The target in these notes is a PARP-type domain-containing protein from a bacterium, and the sequence shown may be only one domain of it. The binder is a nanobody, a single antibody domain that meets its target mainly through three loops, CDR1, CDR2 and CDR3. Structures and changes in binding alike were computed, and nothing here was measured in the laboratory. Numbering runs sequentially along each chain, without antibody-scheme gaps.

Target sequence: MALFFSGKTTCPLCGKMIEEGDAMVAFSAFLRSEHRLGRFSDAAFHESCFRASPEGAEAEALYAEWNAIWDARPRGVPWAEAEAWGKKANALFDEIAERADLPKPRTSDL

Starting binder sequence: QVQLVESGGGLVQAGDSLRLSCAASGLTASRNNMGWFRQAPGREREFVASITWSGSTDYGTDSVKGRFAISRDNAKNTMYLQMNSLKPEDTAVYYCAASDFSGFPYAPKYWGQGTQVTVSS

Predicted structure:
């Protein structure tokens, strides 16, 4: 179950509050807000709003990659080993973020 | 460009308290975890405590749990470490650290220059 605060969480896609019992999709922080897909990071959505969004499936696929990396983290290991893993993982997280920032065609050329 | 600047270190006696501060600039505040590490001469760097943007905390060892308290003020983009009941074994350089997306203590992306804490017996 995603983190949810009744009466305090607003779906960014429709602007309406997410109520207790609503089907929802939530993402941990995995992107910067400036990235093209950044609006999906650290956010919760009505499931219907999310499924209707044009970029939702792309964001979900990248988040699944992010989670797979995070779930592979070593636990109960010395700091040096945790740090070594973390450096590799950060490079992979950055690669995901780069793909989440790839531009779509822009009107600035007109 | 991220900058982390520690302050509040010094020389104190065993049993004293100190409060460390870390002022951050250039961070995307809503996305960053922050934390404290320490390193004594000849020893491996040690995770002390971390705090998420939303305020969830974690502590590295039982020896600091209950004596140290991490906090942050997101409006000032500043993190604090309240260190109580200081012991000589707490003597170290204390480093502020921050990370964009990964949880602590795996590999913070940004580091401060450190502040010395010395606890005399």
């Amino acid at each position: 179950m995603a983190l949810f605060f009744s009466g305090k969480t607003t779906c960014p896609l429709c602007g309406k509050m997410i109520e207790e019992g609503d089907a929802m999709v939530a993402f941990s922080a995995f992107l910067r807000s400036e990235h093209r897909l950044g609006r999906f990071s650290d956010a919760a959505f009505h499931e219907s709003c999310f499924r209707a969004s044009p970029e939702g499936a792309e964001a979900e696929a990248l988040y699944a990659e992010w989670n797979a990396i995070w779930d592979a983290r070593p636990r109960g290991v010395p700091w040096a080993e945790a740090e070594a893993w973390g450096k590799k993982a950060n490079a992979l997280f950055d690669e995901i973020a780069e793909r989440a920032d790839l531009p779509k065609p822009r009107t600035s050329d007109l | 460009q991220v900058q982390l600047v520690e302050s509040g270190g010094g020389l104190v006696q065993a049993g004293d308290s100190l409060r460390l501060s870390c002022a951050a600039s250039g961070l995307t505040a809503s996305r960053n975890n922050m934390g404290w590490f320490r390193q004594a001469p000849g020893r491996e760097r040690e995770f002390v405590a971390s705090i998420t943007w939303s305020g969830s905390t974690d502590y590295g060892t039982d020896s600091v749990k209950g004596r140290f308290a991490i906090s942050r003020d997101n409006a000032k983009n500043t993190m604090y470490l309240q260190m109580n009941s200081l012991k000589p074994e707490d003597t170290a350089v204390y480093y502020c650290a921050a990370s964009d997306f990964s949880g602590f203590p795996y590999a913070p992306k940004y580091w401060g220059q450190g502040t010395q804490v010395t606890v005399s017996s």

In its modelled pose, the starting design leaned on the target mostly through CDR3. Binder Y106 was the most deeply engaged residue, packing among target W70, R73, P74, A82 and W85 and hydrogen-bonding to the backbone of P74. Nearby, F101 lay against target F30, L31 and R32, while S102 and the backbone of A107 each hydrogen-bonded to N90. There were two salt bridges, from binder R31 in CDR1 to target D42 and from binder K109 in CDR3 to target D94. At the edge, framework residues F37 and E44 rested on target W79. This design was the first parent, the reference against which each change was judged.

## Trial 1: G103→W

Once G103→W was made, the predicted interaction with the target was preserved at the parent's level, so the parent stayed. G103, in the middle of CDR3, had made only slight contact with target W70. The new tryptophan packed broadly, against W66, I69, W70, W85, A89 and N90. Elsewhere, though, S102 lost its contacts with N90 and F93, and K109 lost its salt bridge with D94. The gain in aromatic surface was probably offset by those losses.

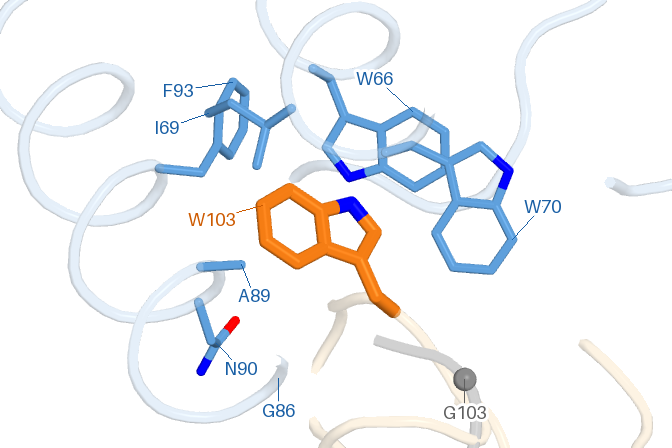
G103→W in close-up, with the old side chain gray, the new one orange and target residues, including W66, W70 and N90, in blue. Here and below, any dashes link polar atoms that lie close in one sampled model; the text follows the consensus of the predictions, so the two can differ.

## Trial 2: R31→Y

R31→Y left predicted binding to the target unchanged, and the parent was kept. In CDR1, the positively charged R31 had formed a salt bridge with the negatively charged D42 of the target. Tyrosine carries no charge, so that pairing was gone, and the new ring packed on target S33 instead. The salt bridge may have contributed little overall.

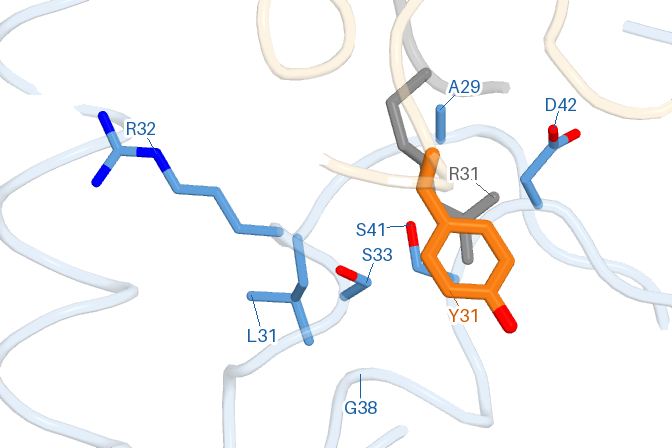
R31→Y beside target residues L31, S33 and D42.

## Trial 3: S30→Q

In comparison to the parent, the binder carrying S30→Q showed no predicted change in affinity for the target, and it was not carried forward. S30, next to R31 in CDR1, had no lasting contact with the target. The longer, polar glutamine reached target E34 and hydrogen-bonded to it, while S102 in CDR3 lost its packing on F93. One polar contact gained and one packing contact lost may roughly have balanced.

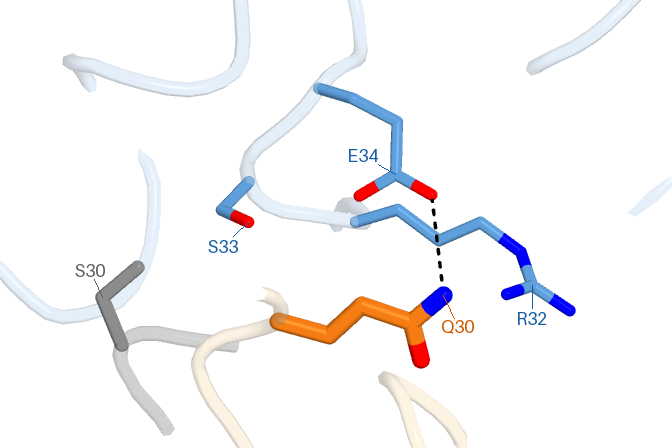
S30→Q near target residues R32, S33 and E34, with the old binder laid onto the new pose.

## Trial 4: R31→N

Predicted binding after R31→N was the same, and the parent remained in place. The change returned to the CDR1 arginine that paired with target D42. Asparagine is shorter and neutral; its side chain gave up the salt bridge and hydrogen-bonded to the backbone of target L31. Binder K109 also came close to target R32, placing two positive charges near each other. As with tyrosine, losing the charge pair carried no visible predicted cost.

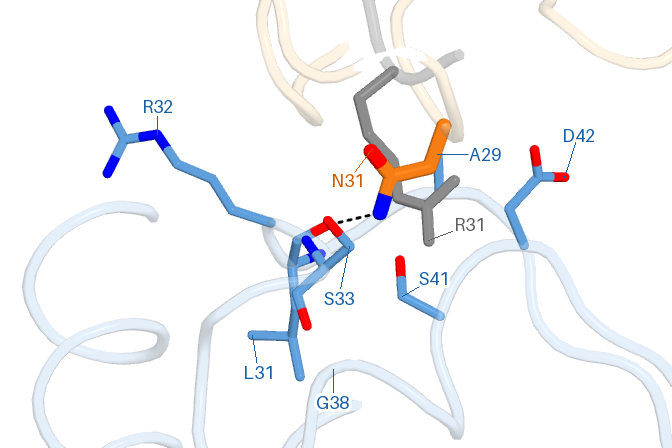
R31→N with target residues L31, S33 and D42 nearby.

## Trial 5: R31→F

Once R31→F was made, the interaction with the target was predicted to be as good as the parent's, but no better, and the parent stayed. Phenylalanine can neither pair with D42 nor hydrogen-bond through its side chain, and it found no steady contact on the target. The whole pose shifted, with Y106 losing its packing on W70 and A107 its packing on K87. The contacts alone would suggest a weaker binder, so they do not explain this result.

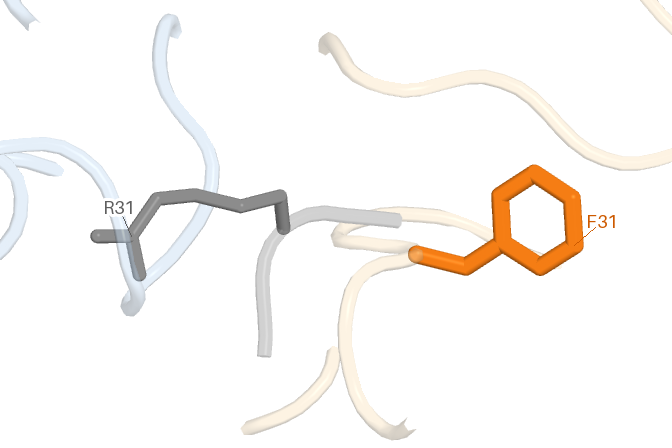
R31→F, with the old binder laid onto the new pose and no target residue close enough to be drawn.

## Trial 6: D100→E

D100→E left binding to the target unchanged in the prediction, and the parent was retained. D100 opens the stretch of CDR3 that faces the target and had only brushed target R32. Glutamate keeps the negative charge on a longer side chain, and here it packed on R32 and formed a salt bridge with it. Framework W111 also gained packing on W79, but S102 lost its hydrogen bond to N90. That loss may have offset the new charge pair.

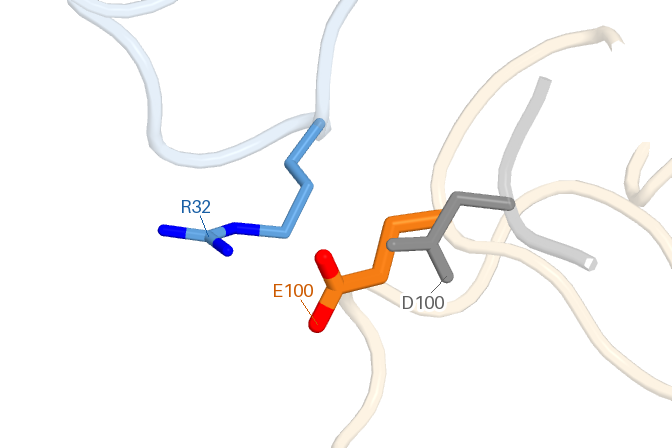
D100→E and its neighbour on the target, R32.

## Trial 7: S30→D

In comparison to the parent, the binder carrying S30→D showed no change in predicted affinity, so this change was also set aside. Serine at this CDR1 position had lacked a steady partner; aspartate hydrogen-bonded to target S33. Binder R31 gained a hydrogen bond to the backbone of target G38, and W111 packed on W79. The added contacts brought no predicted benefit, and nothing in the modelled interface shows why.

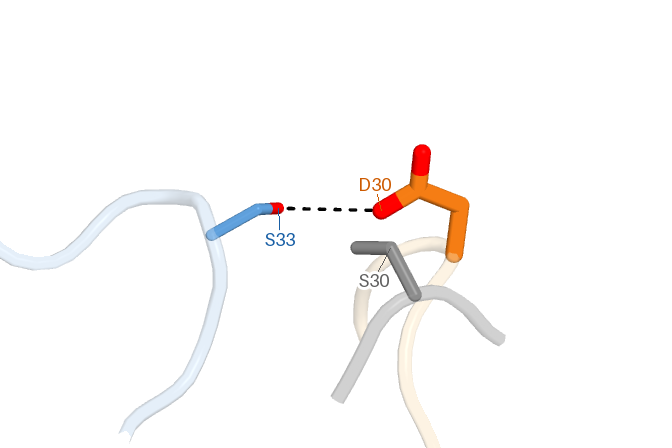
S30→D near target S33, with the old binder laid onto the new pose.

## Trial 8: A107→H

Predicted binding after A107→H was the same as before, and the parent carried on. A107, late in CDR3, had packed on target G86 and K87, with its backbone hydrogen-bonded to N90. Histidine is much larger and has a polar ring. The modelled pose was too uncertain for its contacts to be read, so the result stands without a structural explanation.

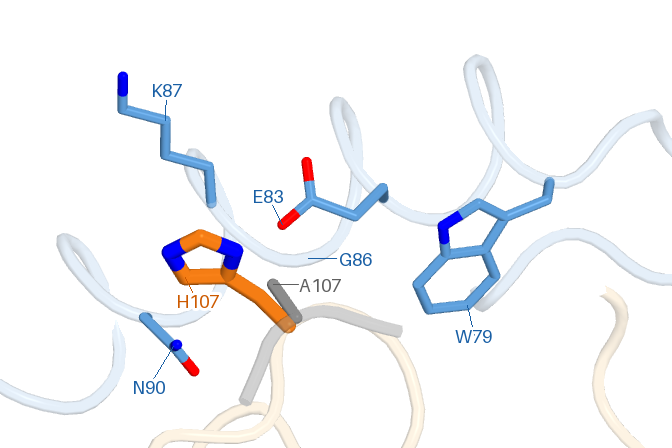
A107→H in the region of target residues G86, K87 and N90.

## Trial 9: F101→Y

Once F101→Y was made, the predicted interaction with the target was strengthened, and the binder carrying it became the new parent. F101 in CDR3 had packed on target F30, L31 and R32. Tyrosine is phenylalanine with a hydroxyl group added, so it kept all that packing, added F93, and hydrogen-bonded to target D94. S56 in CDR2 also began to pack on target A2, while S102 lost its hydrogen bond to N90. The likely advantage is an aromatic ring that can also satisfy a polar neighbour.

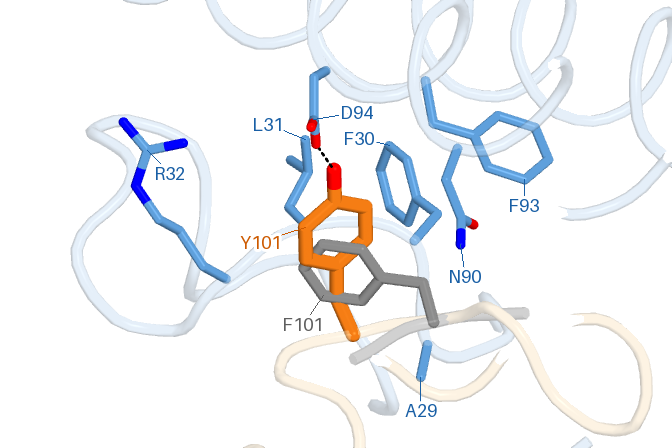
F101→Y among target residues F30, L31, F93 and D94.

## Trial 10: L27→D

L27→D left predicted binding to the target unchanged, and the F101→Y parent was kept. L27 sits at the start of CDR1 and touched nothing steadily on the target, nor did the aspartate that replaced it. The only difference noted was at a distance, where S56 lost its packing on A2. With no direct contact before or after, a neutral result is unsurprising.

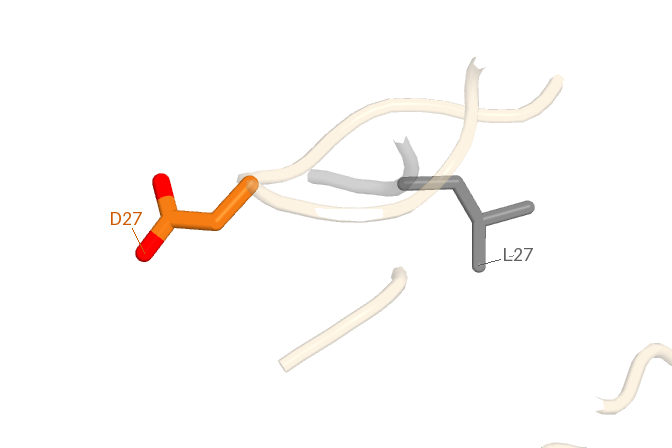
L27→D, with the old binder laid onto the new pose and no target residue close enough to be drawn.

## Trial 11: A107→S with P108→A

In comparison to the parent, the binder carrying A107→S and P108→A showed a predicted gain in affinity for the target, and both changes were carried forward. S107 kept the backbone hydrogen bond to N90 but not the packing on G86 and K87. Next to it, P108 had made no steady contact, and A108 only grazed N90. Elsewhere, K109 moved close to the like-charged R32, and S56 lost its packing on A2. These contacts do not account for the gain, and since the changes came together, neither can be given the credit.

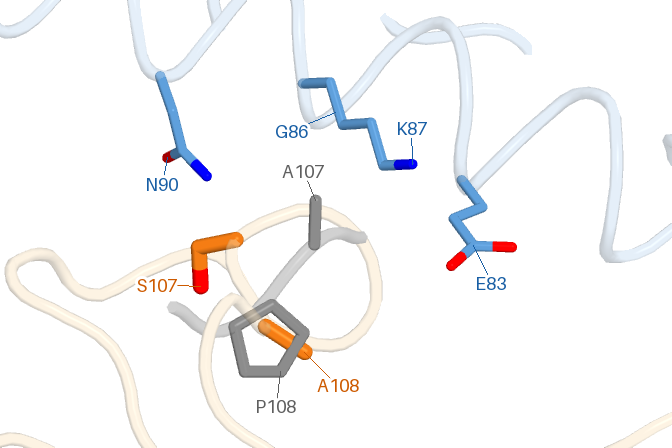
A107→S and P108→A beside target residues G86, K87 and N90.

## Trial 12: L27→D

Predicted binding after L27→D was weaker this time, and the parent from trial 11 was retained. The same change had been neutral in the earlier parent. Again neither leucine nor aspartate touched the target steadily. Elsewhere, S56 packed on A2 and hydrogen-bonded to the backbone of L3, but E44 lost its packing on W79 and Y101 its packing on L31. Any effect was probably indirect, and the two trials together suggest that a change's predicted value can depend on the background it is made in.

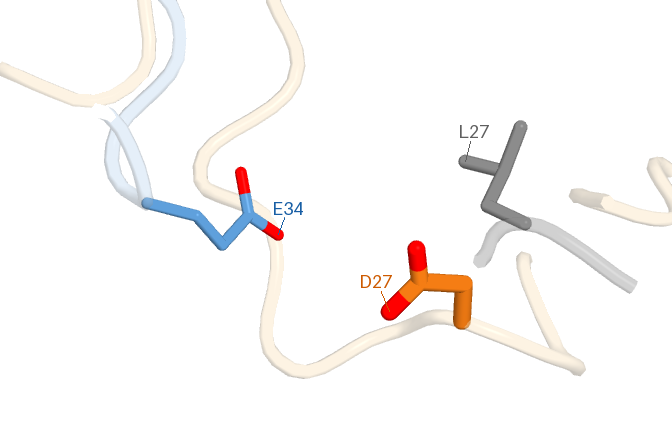
L27→D in the newer background, with target E34 drawn.

## Trial 13: N33→A with W53→R

Once N33→A and W53→R were made, the interaction with the target was predicted to be undermined, and the parent stayed. N33 in CDR1 had lightly touched target A29, a contact that alanine did not keep. W53 in CDR2 had only skimmed D42. The arginine there did far more on paper: it packed on S33, S41 and D42, formed a salt bridge with D42, and hydrogen-bonded to the backbone of S41. The visible contacts therefore fail to explain the loss, and the pair alone cannot say which change caused it.

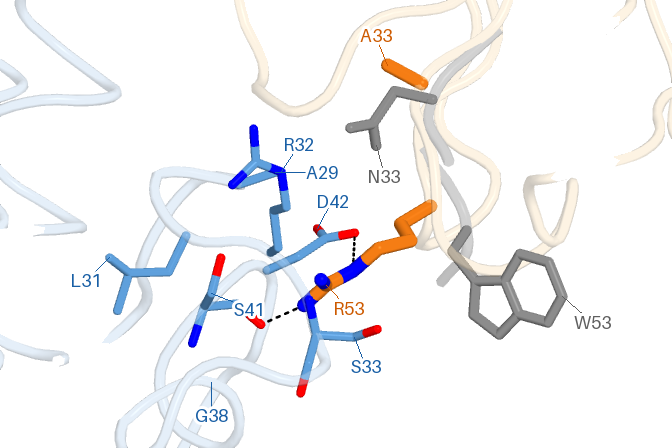
N33→A and W53→R near target residues A29, S33, S41 and D42.

## Trial 14: W53→R

W53→R weakened predicted binding to the target by a large margin, and the parent was kept. This isolated the CDR2 half of the previous pair, and the model scored it as harmful on its own. R53 again formed the salt bridge with D42 and the hydrogen bond to the backbone of S41. Opposite charges meeting did not rescue the design. Losing tryptophan's large aromatic side chain may have cost more than the new charge pair returned, though the contacts do not show how.

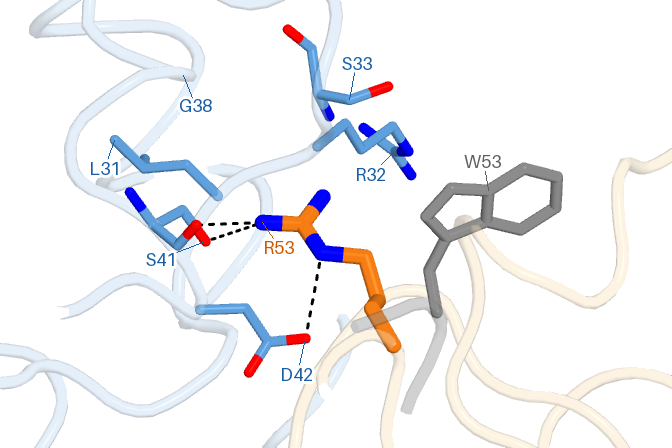
W53→R with target residues S33, S41 and D42.

## Trial 15: S102→Q with P105→G

In comparison to the parent, the binder carrying S102→Q and P105→G showed a predicted loss of affinity for the target, and neither change was kept. In this parent, S102 bonded to the backbone of target A29 through both its backbone and its side chain. Glutamine kept the backbone pairing and packed on S28, A29 and W66, but lost the side-chain hydrogen bond. Glycine at 105, like proline before it, touched W79 only lightly. S107 also lost its backbone hydrogen bond to N90. Lost polar contacts may have contributed, but the two changes cannot be separated here.

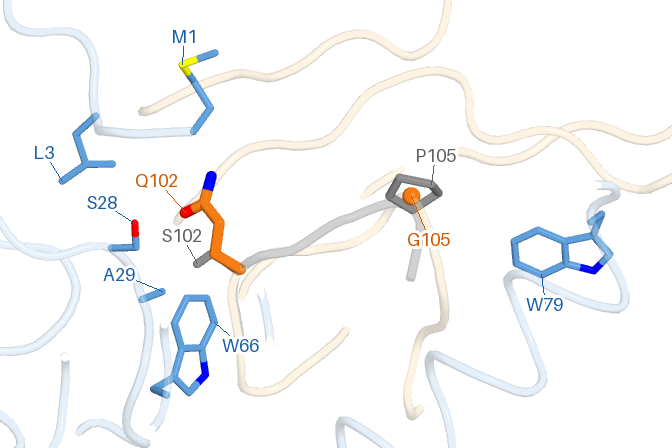
S102→Q and P105→G near target residues A29, W66 and W79.

## Trial 16: P105→Q

Predicted binding after P105→Q was stronger, and this binder became the parent. P105, in CDR3 just before Y106, had made slight contact with target W79; glutamine made no steady contact at all. Farther away, S56 packed on A2 and hydrogen-bonded to the backbone of L3. Those same S56 contacts had appeared in trial 12 alongside a predicted loss, so they are not a sufficient explanation. The reason for the gain remains open.

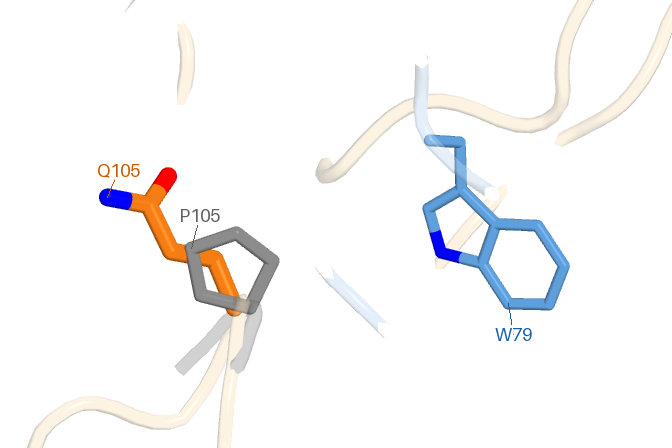
P105→Q and the nearby target residue W79.

## Trial 17: Y101→F

Once Y101→F was made, the predicted interaction with the target was severely undermined, and the parent stayed. This reversed the change of trial 9 in the newer background. Phenylalanine still packed on F30, L31 and F93, and also on D94, but without a hydroxyl it could not hydrogen-bond to D94. Since the packing survived, the lost hydrogen bond is the likeliest cause.

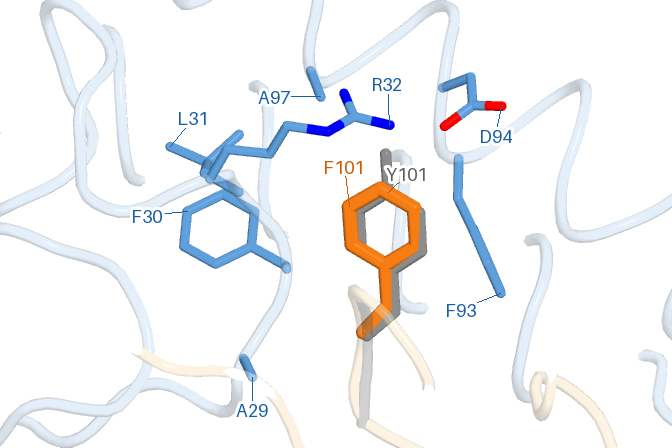
Y101→F among target residues F30, L31, F93 and D94.

## Trial 18: S56→W with Y101→V

S56→W and Y101→V together greatly weakened predicted binding to the target, and the parent was retained. In CDR2, W56 exchanged serine's contacts with A2 and the L3 backbone for packing on L3, F4 and F5. In CDR3, V101 kept F30 and L31 but lost F93 and the hydrogen bond to D94. Several new contacts elsewhere, including T28 to R32, did not compensate. Valine has neither an aromatic ring nor a hydroxyl, which fits the loss, but the share due to S56→W is unknown.

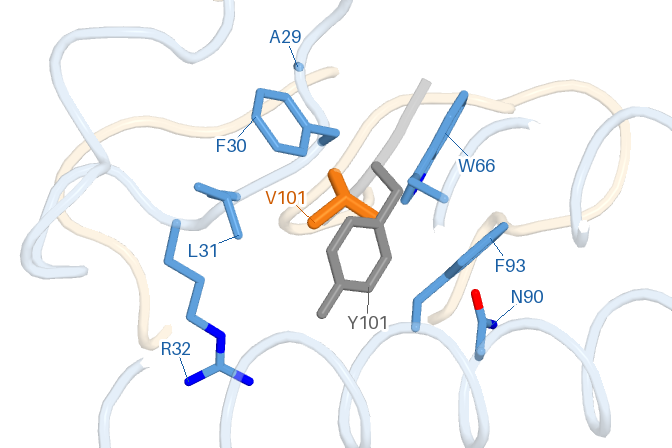
Y101→V beside target residues F30, L31 and F93.

## Trial 19: Y106→V

In comparison to the parent, the binder carrying Y106→V showed a large predicted loss of affinity for the target, so the parent was kept. Y106 had filled the site formed by W70, R73, P74, A82 and W85 and hydrogen-bonded to the backbone of P74. Valine still reached W70, A82 and W85, but lost R73, P74 and the hydrogen bond. A small side chain without a ring or hydroxyl is probably a poor substitute here.

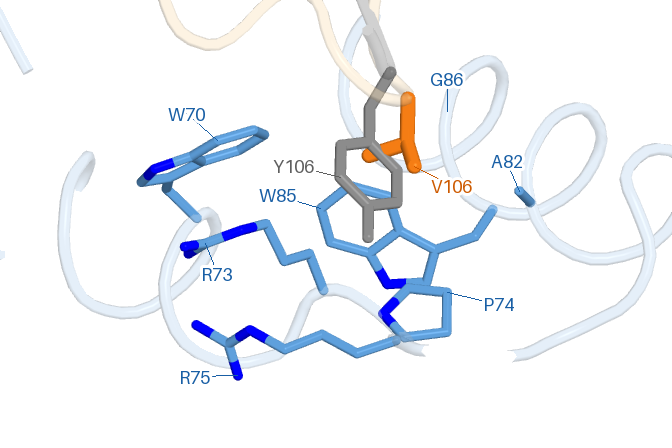
Y106→V among target residues W70, P74, A82 and W85.

## The final design

The best design overall was the parent from trial 16, which carried F101→Y, P105→Q, A107→S and P108→A. Its binding was predicted to be far stronger than that of the starting design, and its modelled interface was confident.

Final binder sequence: QVQLVESGGGLVQAGDSLRLSCAASGLTASRNNMGWFRQAPGREREFVASITWSGSTDYGTDSVKGRFAISRDNAKNTMYLQMNSLKPEDTAVYYCAASDYSGFQYSAKYWGQGTQVTVSS

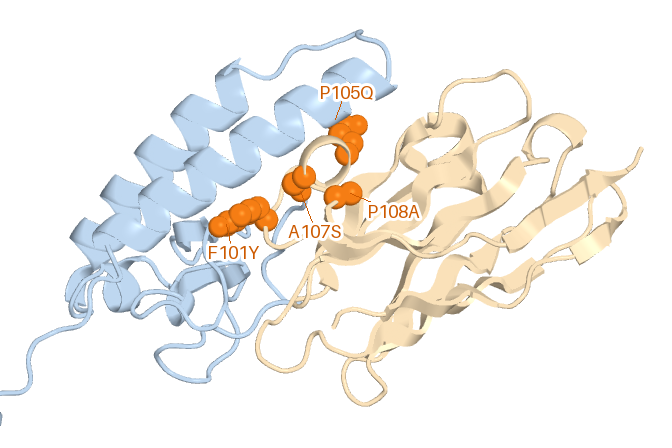
The whole final complex, with the target pale blue, the binder pale orange and the side chains that differ from the start shown as orange spheres.

## What this target wants from a binder

The predictions favor a CDR3 that brings two tyrosines to the target. At 101, the side chain should be aromatic and carry a hydroxyl, to pack on target F30, L31 and F93 while hydrogen-bonding to D94. In the predictions, gaining that hydroxyl helped and removing it hurt badly, which makes this the best-supported lesson. At 106, a tyrosine suits the site around W70, P74 and W85, and valine was a poor replacement.

In CDR2, the predictions favor keeping tryptophan at 53. Arginine there lost ground both alone and with N33→A, despite its salt bridge with D42. A new charge pair in a model is no guarantee of better binding.

Other parts of CDR3 call for more caution. Glutamine at 105 was favored, for reasons the contacts do not reveal. Serine at 107 with alanine at 108 was favored as a pair, while histidine at 107 made no difference in the starting design. Serine at 102 is worth keeping for its bonds to the backbone of A29, although its replacement was tested only alongside P105→G.

The tested changes at 30, 31, 100 and 103 were neutral in the starting design, so extra contacts at these positions promise little by themselves. Aspartate at 27 is best avoided, since it was predicted to be neutral in one background and harmful in a later one. The predictions favor protecting the two tyrosines and W53 first, and retesting any neutral change whenever the parent changes.